# Nanobody substitutions against an Immunity 51 family protein

The target is an Immunity 51 family protein from Ignatzschineriaceae, possibly a single domain of it. The binder is a 120-residue nanobody (VHH).

Target sequence: MSDDIKPFHLLRHDHGKSSLFFSADAFYHDPVMVILVAGTGIDKDYFNGYAWKGIVTKFVMQEYPEVLAQLQFDPEADMFSMIAEDHALLERIAHQFRAFLRNGAAVEALLMATQ

Starting nanobody: QVQLVETGGGLVQAGGSLRLSCAASGNISSIHANYWFRQAPGKQRELVAAVSSGGSTYYADSVKGRFTISRDNTKGSVYLQMNSLKPEDTAVYYCAAVVKRRDGSLKKYWGRGTQVTVSS

The site is mostly helical. One stretch of target helix presents Pro31, Val34, Ile35 and Val37 to Thr40, then runs into a loop at Gly41. Another helical stretch contributes Gly104, Ala105, Glu108 and Met112. The nanobody meets this surface with all three CDRs and with framework residues Phe37 and Leu47.

All structures and rankings here are computer predictions, with nothing measured at the bench. Each variant is built on and compared with the template, the best design up to that point. Substitutions are always in the nanobody, whose numbering is sequential and follows no antibody scheme.

## 1. p.Lys100Ser/p.Leu106Ile

In CDR3, Lys100 lies against target Gly41 and hydrogen-bonds to its backbone, while Leu106 covers target Gly39, Thr40 and Gly41. The variant ranks far worse and has no reliable pose. Serine may be too short to reach the backbone, and isoleucine's branch may fit this spot poorly, but the two effects cannot be separated.

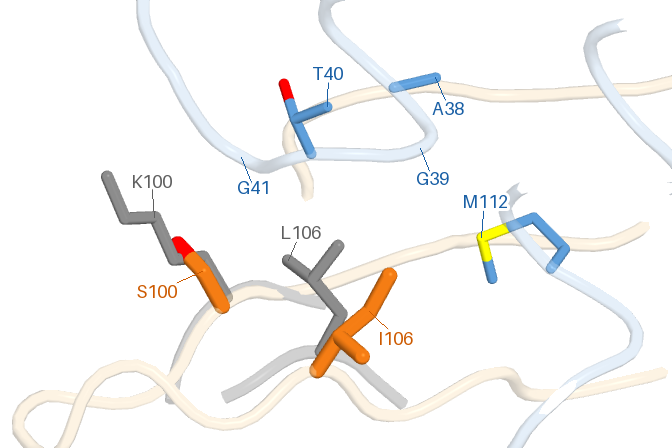
The p.Lys100Ser/p.Leu106Ile variant is overlaid on the template pose near target Gly39, Thr40 and Gly41, with old side chains gray, new ones orange and target residues blue. These views use one predicted model apiece and draw its polar contacts as dashes; the text follows the consensus of the predictions, so the two can differ.

## 2. p.Thr57Ser

Thr57 in CDR2 only grazes target Pro31 and Val34. With serine there, the design ranks better and becomes the template. Ser57 keeps the hydroxyl and the same faint contacts, so the contacts do not explain the gain. Losing the methyl group might let CDR2 settle more easily.

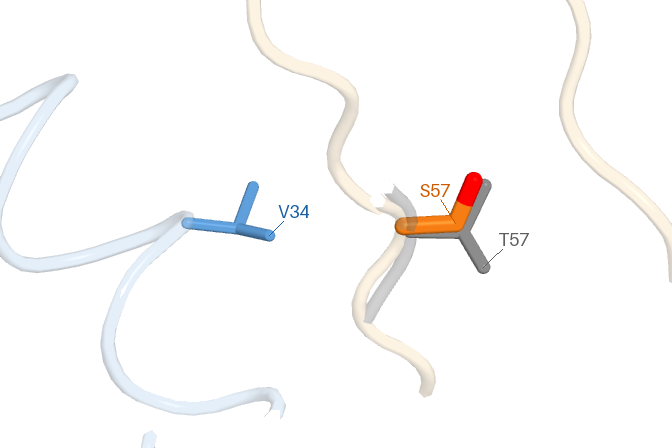
The p.Thr57Ser substitution is shown beside target Val34.

## 3. p.Val51Arg/p.Leu106Trp

Val51 in CDR2 brushes target Val34. In the current template, Leu106 rests on target Gly39 to Gly41 and also reaches Gln115. This pair ranks far worse, and the prediction settles on no dependable arrangement. Arginine puts a long, charged chain at a position that usually faces the nanobody's core, and tryptophan may crowd the end of the target helix. Either could be responsible.

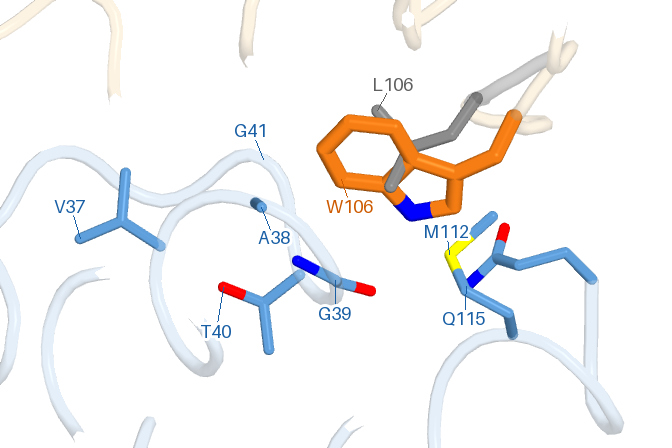
An overlay on the template pose shows p.Leu106Trp near target Gly39, Thr40, Gly41 and Gln115.

## 4. p.His32Asn/p.Tyr35Gly

Both positions are in CDR1. His32 hydrogen-bonds to the backbone of target Val37 and sits against Val37, Ala38 and Gly41, while Tyr35 contacts target Ala38 and Glu108. The result ranks far worse, with the nanobody in a different pose. Asn32 now skims target Tyr28 and Val34, and Gly35 hardly meets target Ile35. Removing both rings probably strips away support for the original orientation.

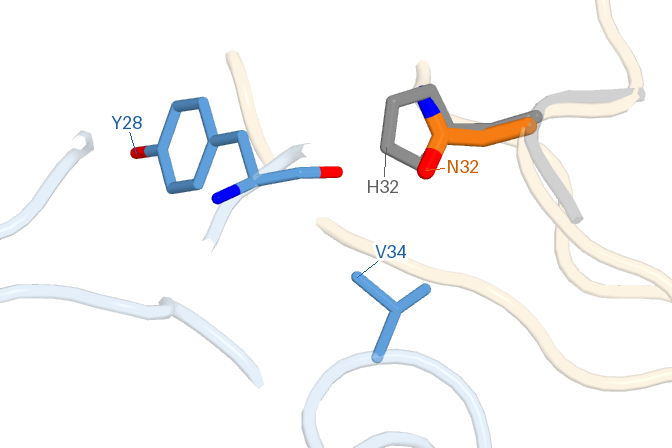
The p.His32Asn substitution appears near target Tyr28 and Val34, with the old binder overlaid on the new pose.

## 5. p.Tyr35Gly

Here only Tyr35 changes, the residue spanning target Ala38 and Glu108. This variant also ranks far worse. The pose shifts again, leaving Gly35 in marginal contact with target Ile35. Glycine at this position is therefore damaging even with His32 intact, probably because the ring fills space between the two helical stretches. The separate cost of Asn32 remains unknown.

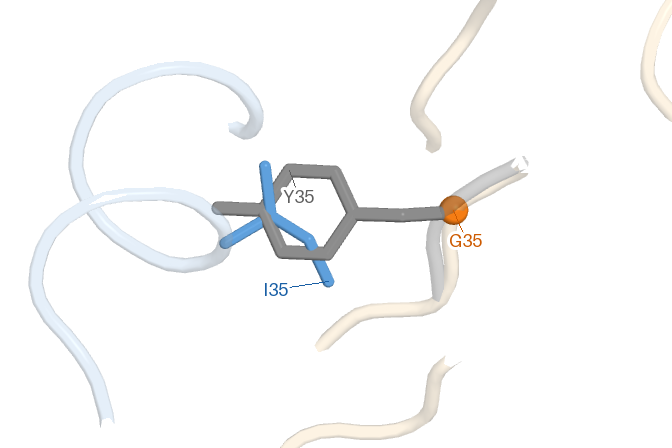
With the old binder overlaid on the new pose, p.Tyr35Gly is shown near target Ile35.

## 6. p.Ala33Gly

The methyl group of Ala33, in CDR1, sits against target Ala38. Deleting it gives a design that ranks worse. Gly33 scarcely reaches Ala38, and nanobody Leu106 also loses its packing against target Gly41. The methyl seems to provide a small, snug contact that helps seat the rest of the interface.

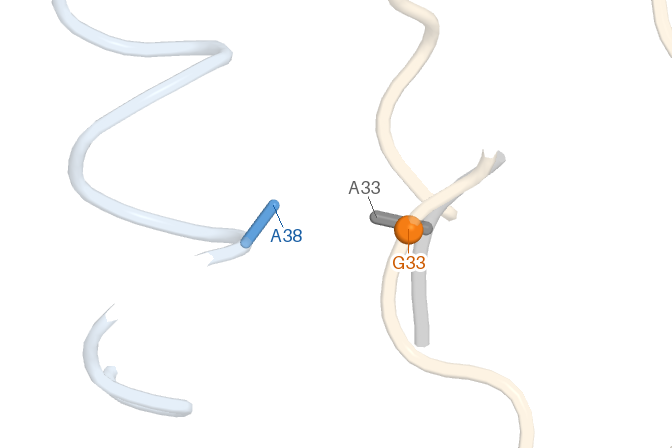
The p.Ala33Gly substitution faces target Ala38.

## 7. p.Ser52Thr/p.Tyr58His

In CDR2, Ser52 lightly touches target Val34 and Val37. Tyr58 lies across target Pro31, Val34, Ile35 and Gly104, and hydrogen-bonds to the Gly104 backbone. Together the substitutions rank worse.

Thr52 packs more fully against both valines. His58 keeps Pro31, Val34 and Ile35 but loses Gly104, including the hydrogen bond. The shorter ring's lack of reach is a plausible cause, although neither substitution is tested alone.

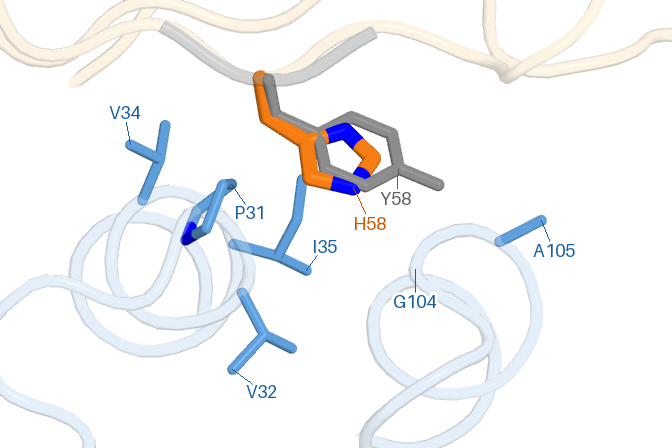
The p.Tyr58His substitution is drawn among target Pro31, Val34, Ile35 and Gly104.

## 8. p.Ala50Gln

Ala50 in CDR2 makes only slight contact with target Val34 and Ile35. The glutamine variant ranks far worse and cannot be placed with confidence. A longer, polar side chain probably finds neither room nor a hydrogen-bond partner beside these hydrophobic residues. Slight contact does not necessarily mean spare space.

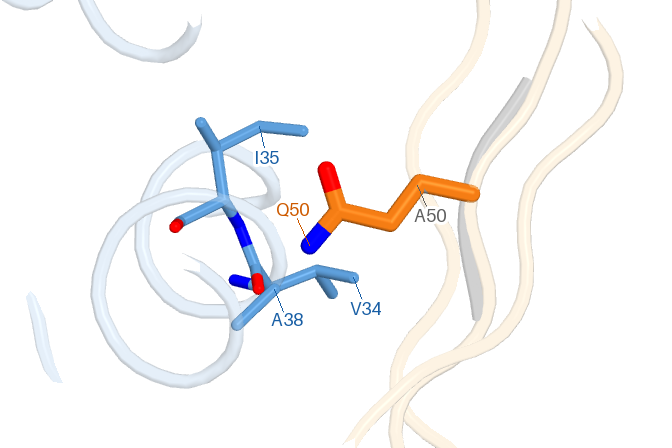
Overlaid on the template pose, p.Ala50Gln lies near target Val34, Ile35 and Ala38.

## 9. p.Tyr58Trp/p.Leu106Tyr

Tyr58 covers target Pro31, Val34 and Ile35 and bonds to the Gly104 backbone, while Leu106 contacts target Gly39 to Gly41 and Gln115. Enlarging both yields a design that ranks far worse, with an uncertain pose. Tryptophan lacks the hydroxyl that presumably reaches Gly104, and tyrosine may be too bulky at position 106. The blame cannot be divided between them.

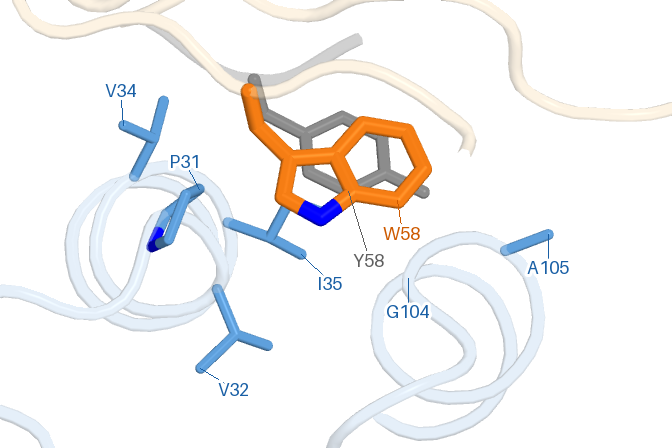
The p.Tyr58Trp substitution is shown with target Pro31, Val34, Ile35 and Gly104.

## 10. p.Ala33Glu/p.Tyr35Phe

Ala33 and Tyr35 both contact target Ala38, and Tyr35 also meets target Glu108. The combination ranks far worse, and no trustworthy pose emerges. Glutamate is the more drastic substitution, forcing a charge into a contact that a methyl group fills, whereas phenylalanine removes only a hydroxyl. That makes Glu33 the likelier cause, though this variant cannot prove it.

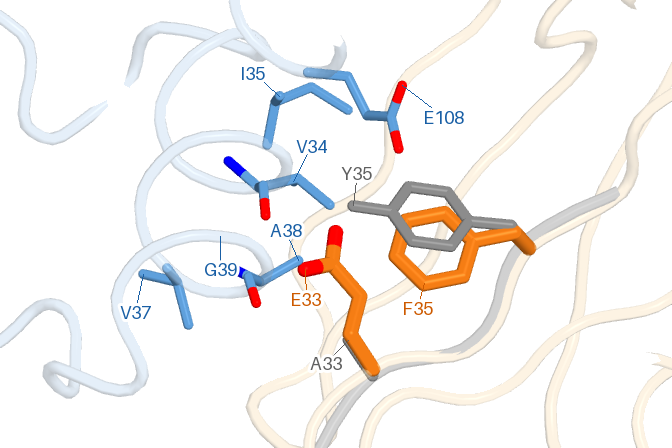
The p.Ala33Glu/p.Tyr35Phe variant is laid over the template pose near target Ala38 and Glu108.

## 11. p.Val51Ile

Val51, at the fringe of target Val34, gains one carbon. The variant ranks about the same, and the template is unchanged. Ile51 makes the same glancing contact. Isoleucine shares valine's hydrophobicity and its branch at the beta carbon, which probably preserves the local structure.

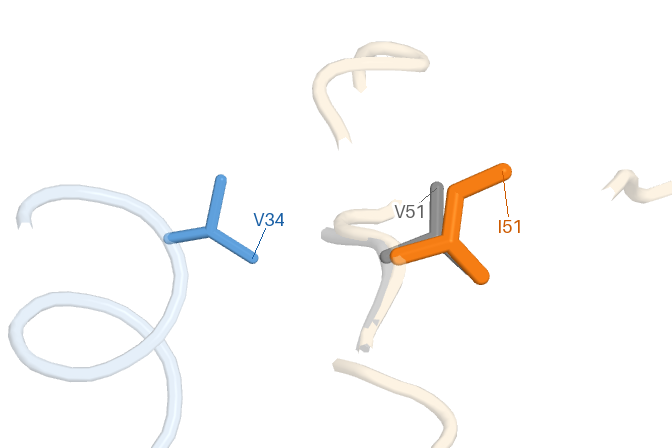
The p.Val51Ile substitution sits near target Val34.

## 12. p.Ser52Arg/p.Lys108Arg

Ser52 skims target Val34 and Val37. Nanobody Lys108, in CDR3, forms a salt bridge with target Glu108 and leans on Met112. With arginine at both positions, the design ranks far worse and lacks a credible pose. Arg108 could in principle keep the salt bridge, whereas Arg52 brings bulk and charge up against the valines. Suspicion falls mainly on position 52, without clearing position 108.

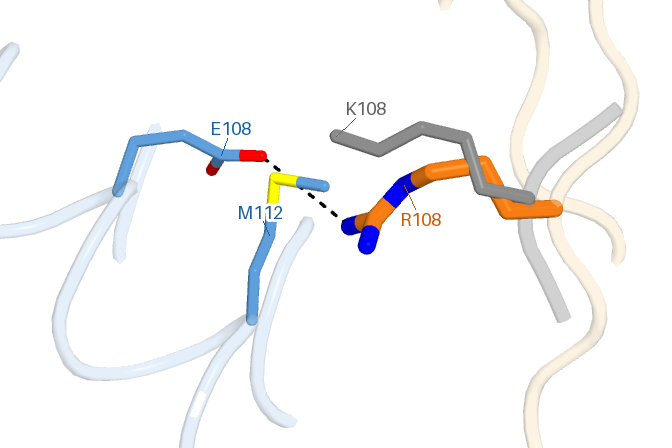
The p.Lys108Arg substitution is shown beside target Glu108 and Met112.

## 13. p.Val51Leu

Leucine replaces Val51, which has only a faint contact with target Val34. It ranks worse. Leu51 touches Val34 just as faintly, so the contacts offer no explanation. Since isoleucine is tolerated at the same size, beta branching may matter for supporting CDR2.

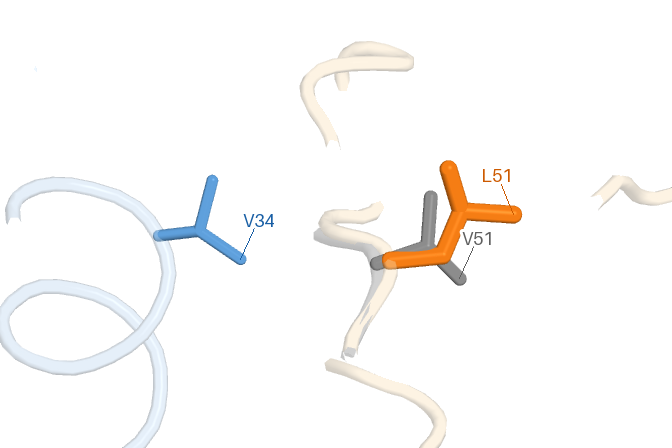
The p.Val51Leu substitution is drawn next to target Val34.

## 14. p.Tyr35Asp

Aspartate takes the place of Tyr35, whose ring contacts target Ala38 and Glu108. This design ranks far worse, and its position on the target is unresolved. Like glycine, aspartate probably leaves the ring's space unfilled. It would also put a negative charge near target Glu108, where repulsion is expected.

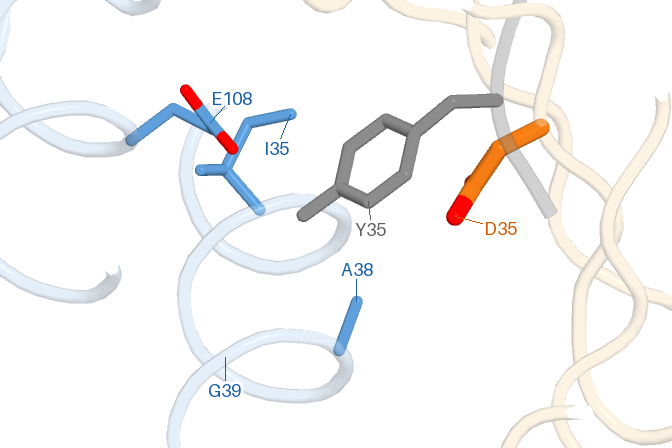
The p.Tyr35Asp substitution appears with target Ile35, Ala38 and Glu108.

## 15. p.Ala33Pro

Ala33, resting against target Ala38, becomes proline. The variant ranks far worse, without a convincing pose. Although small and nonpolar, proline restricts the backbone and removes its amide hydrogen, which may distort CDR1. Together with the glycine result, this suggests that both the methyl group and alanine's backbone shape are useful.

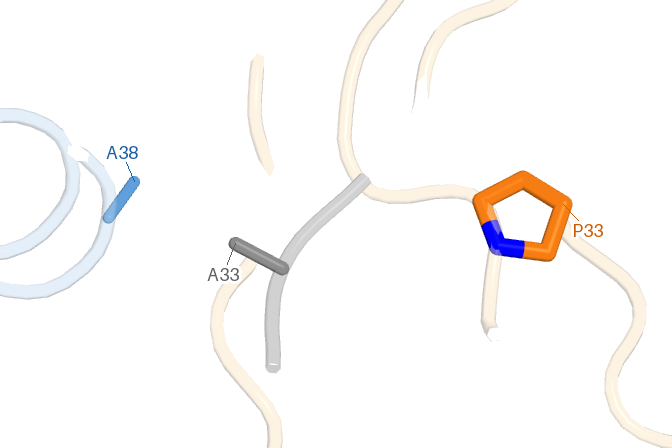
An overlay on the template pose places p.Ala33Pro opposite target Ala38.

## 16. p.Ala50Asp/p.Ser56Leu

Both CDR2 residues make light contacts, Ala50 with target Val34 and Ile35, and Ser56 with target Val34 and Lys44. The pair ranks far worse and gives no reliable model of the complex. Burying aspartate against hydrophobic residues would be costly, in keeping with the glutamine result at position 50. Leu56 may add crowding, but its contribution is unknown.

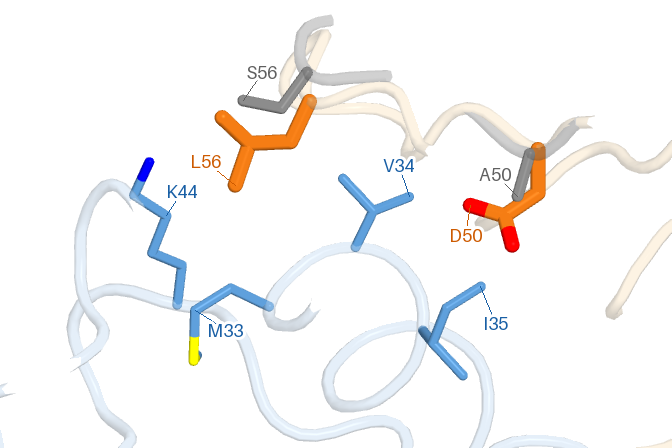
The p.Ala50Asp/p.Ser56Leu variant is overlaid on the template pose near target Val34, Ile35 and Lys44.

## 17. p.His32Asp/p.Lys100Leu

His32 and Lys100 hydrogen-bond to the target backbone at Val37 and Gly41, respectively, and both lie against Gly41. Replacing them produces a design that ranks far worse, with no well-defined pose. Backbone carbonyls at the end of a helix tend to welcome hydrogen-bond donors and positive charge. Neither new side chain offers these, so either substitution could account for the drop.

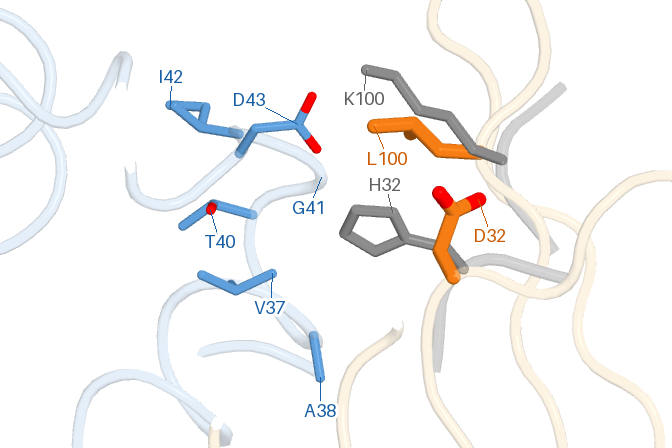
Laid over the template pose, p.His32Asp/p.Lys100Leu is shown near target Val37, Ala38 and Gly41.

## 18. p.Tyr35Phe/p.Ser56Gly

Tyr35 contacts target Ala38 and Glu108, and Ser56 grazes target Val34 and Lys44. This variant ranks better and takes over as the template, keeping Ser57.

Phe35 retains Ala38 and exchanges Glu108 for Met112, while Gly56 just brushes Val34. Elsewhere, nanobody Leu47 gains packing against target Glu108 and Ser52 against target Val37, while Lys108 loses its contact with Met112.

A fully nonpolar ring may suit alanine and methionine, and glycine may relax the CDR2 turn, but neither can be credited alone. Phenylalanine is evidently tolerated here, which strengthens the case against Glu33 in variant 10.

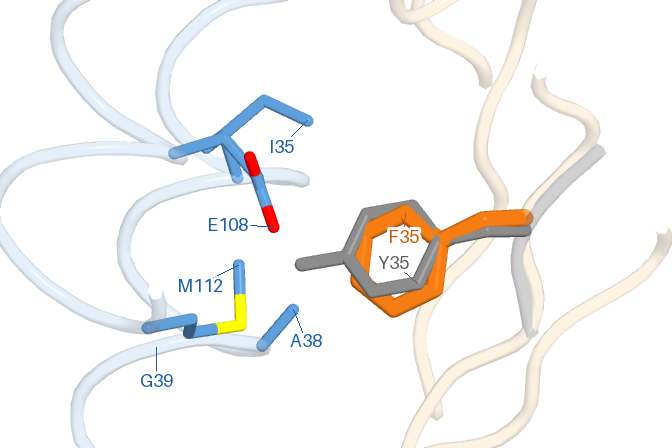
The p.Tyr35Phe substitution is drawn with target Ala38, Glu108 and Met112.

## 19. p.Phe35Met/p.Tyr58Arg

Phe35 sits against target Ala38 and Met112. Tyr58 covers target Pro31, Val34 and Ile35 and bonds to the Gly104 backbone. The double substitution ranks far worse, and the pose becomes uncertain. Flexible chains may reproduce the flat rings poorly, and arginine adds charge over a hydrophobic patch. Their separate effects are unknown.

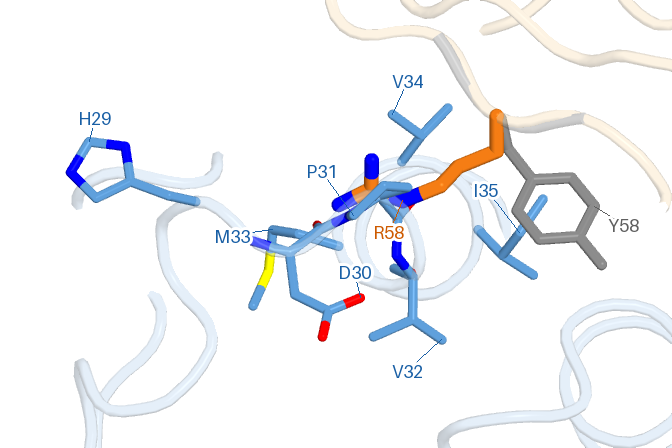
An overlay on the template pose shows p.Tyr58Arg near target Pro31, Val34 and Ile35.

## The resulting design

The best design overall is variant 18, which carries p.Tyr35Phe/p.Ser56Gly/p.Thr57Ser. It ranks far better than the starting nanobody, and its interface is predicted with confidence.

Final nanobody: QVQLVETGGGLVQAGGSLRLSCAASGNISSIHANFWFRQAPGKQRELVAAVSSGGGSYYADSVKGRFTISRDNTKGSVYLQMNSLKPEDTAVYYCAAVVKRRDGSLKKYWGRGTQVTVSS

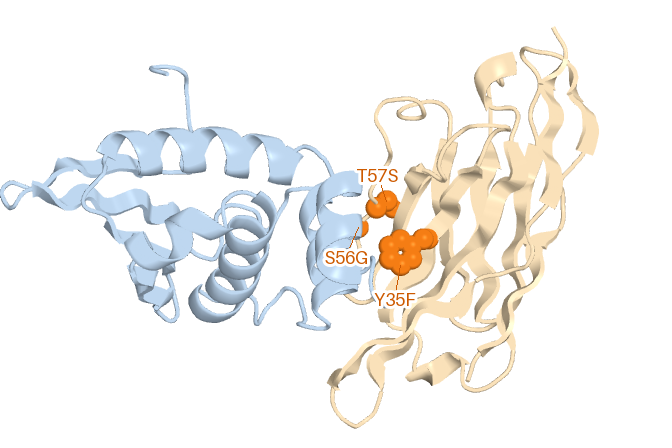
The whole final complex shows the target in pale blue and the nanobody in pale orange, with side chains that differ from the start as orange spheres.

## What the target wants from a binder

The predictions favor aromatic rings at two nanobody positions. Phe35 fits against target Ala38 and Met112, while Tyr58 covers target Pro31, Val34 and Ile35 and reaches the Gly104 backbone.

Where the target helix ends, the favored design has hydrogen-bond donors, with His32 meeting the Val37 backbone and Lys100 the Gly41 backbone. Leu106 covers target Gly39 to Gly41. Nanobody Lys108 supplies a positive partner for target Glu108, which framework Phe37 and Leu47 also contact. Positions 32, 58, 100, 106 and 108 change only in pairs with other substitutions, so their individual requirements are less certain, and the framework contacts are untested.

Close to target Val34, Ile35 and Ala38, the predictions favor small side chains: alanine at nanobody positions 33 and 50, serine at 52 and 57, and glycine at 56 in combination with Phe35. Position 51 does best with valine or isoleucine.

The clearest things to avoid are glycine or aspartate at position 35, glycine or proline at 33, glutamine at 50 and leucine at 51. More tentatively, the predictions disfavor added charge against the target's hydrophobic helix face and bulky rings at position 106.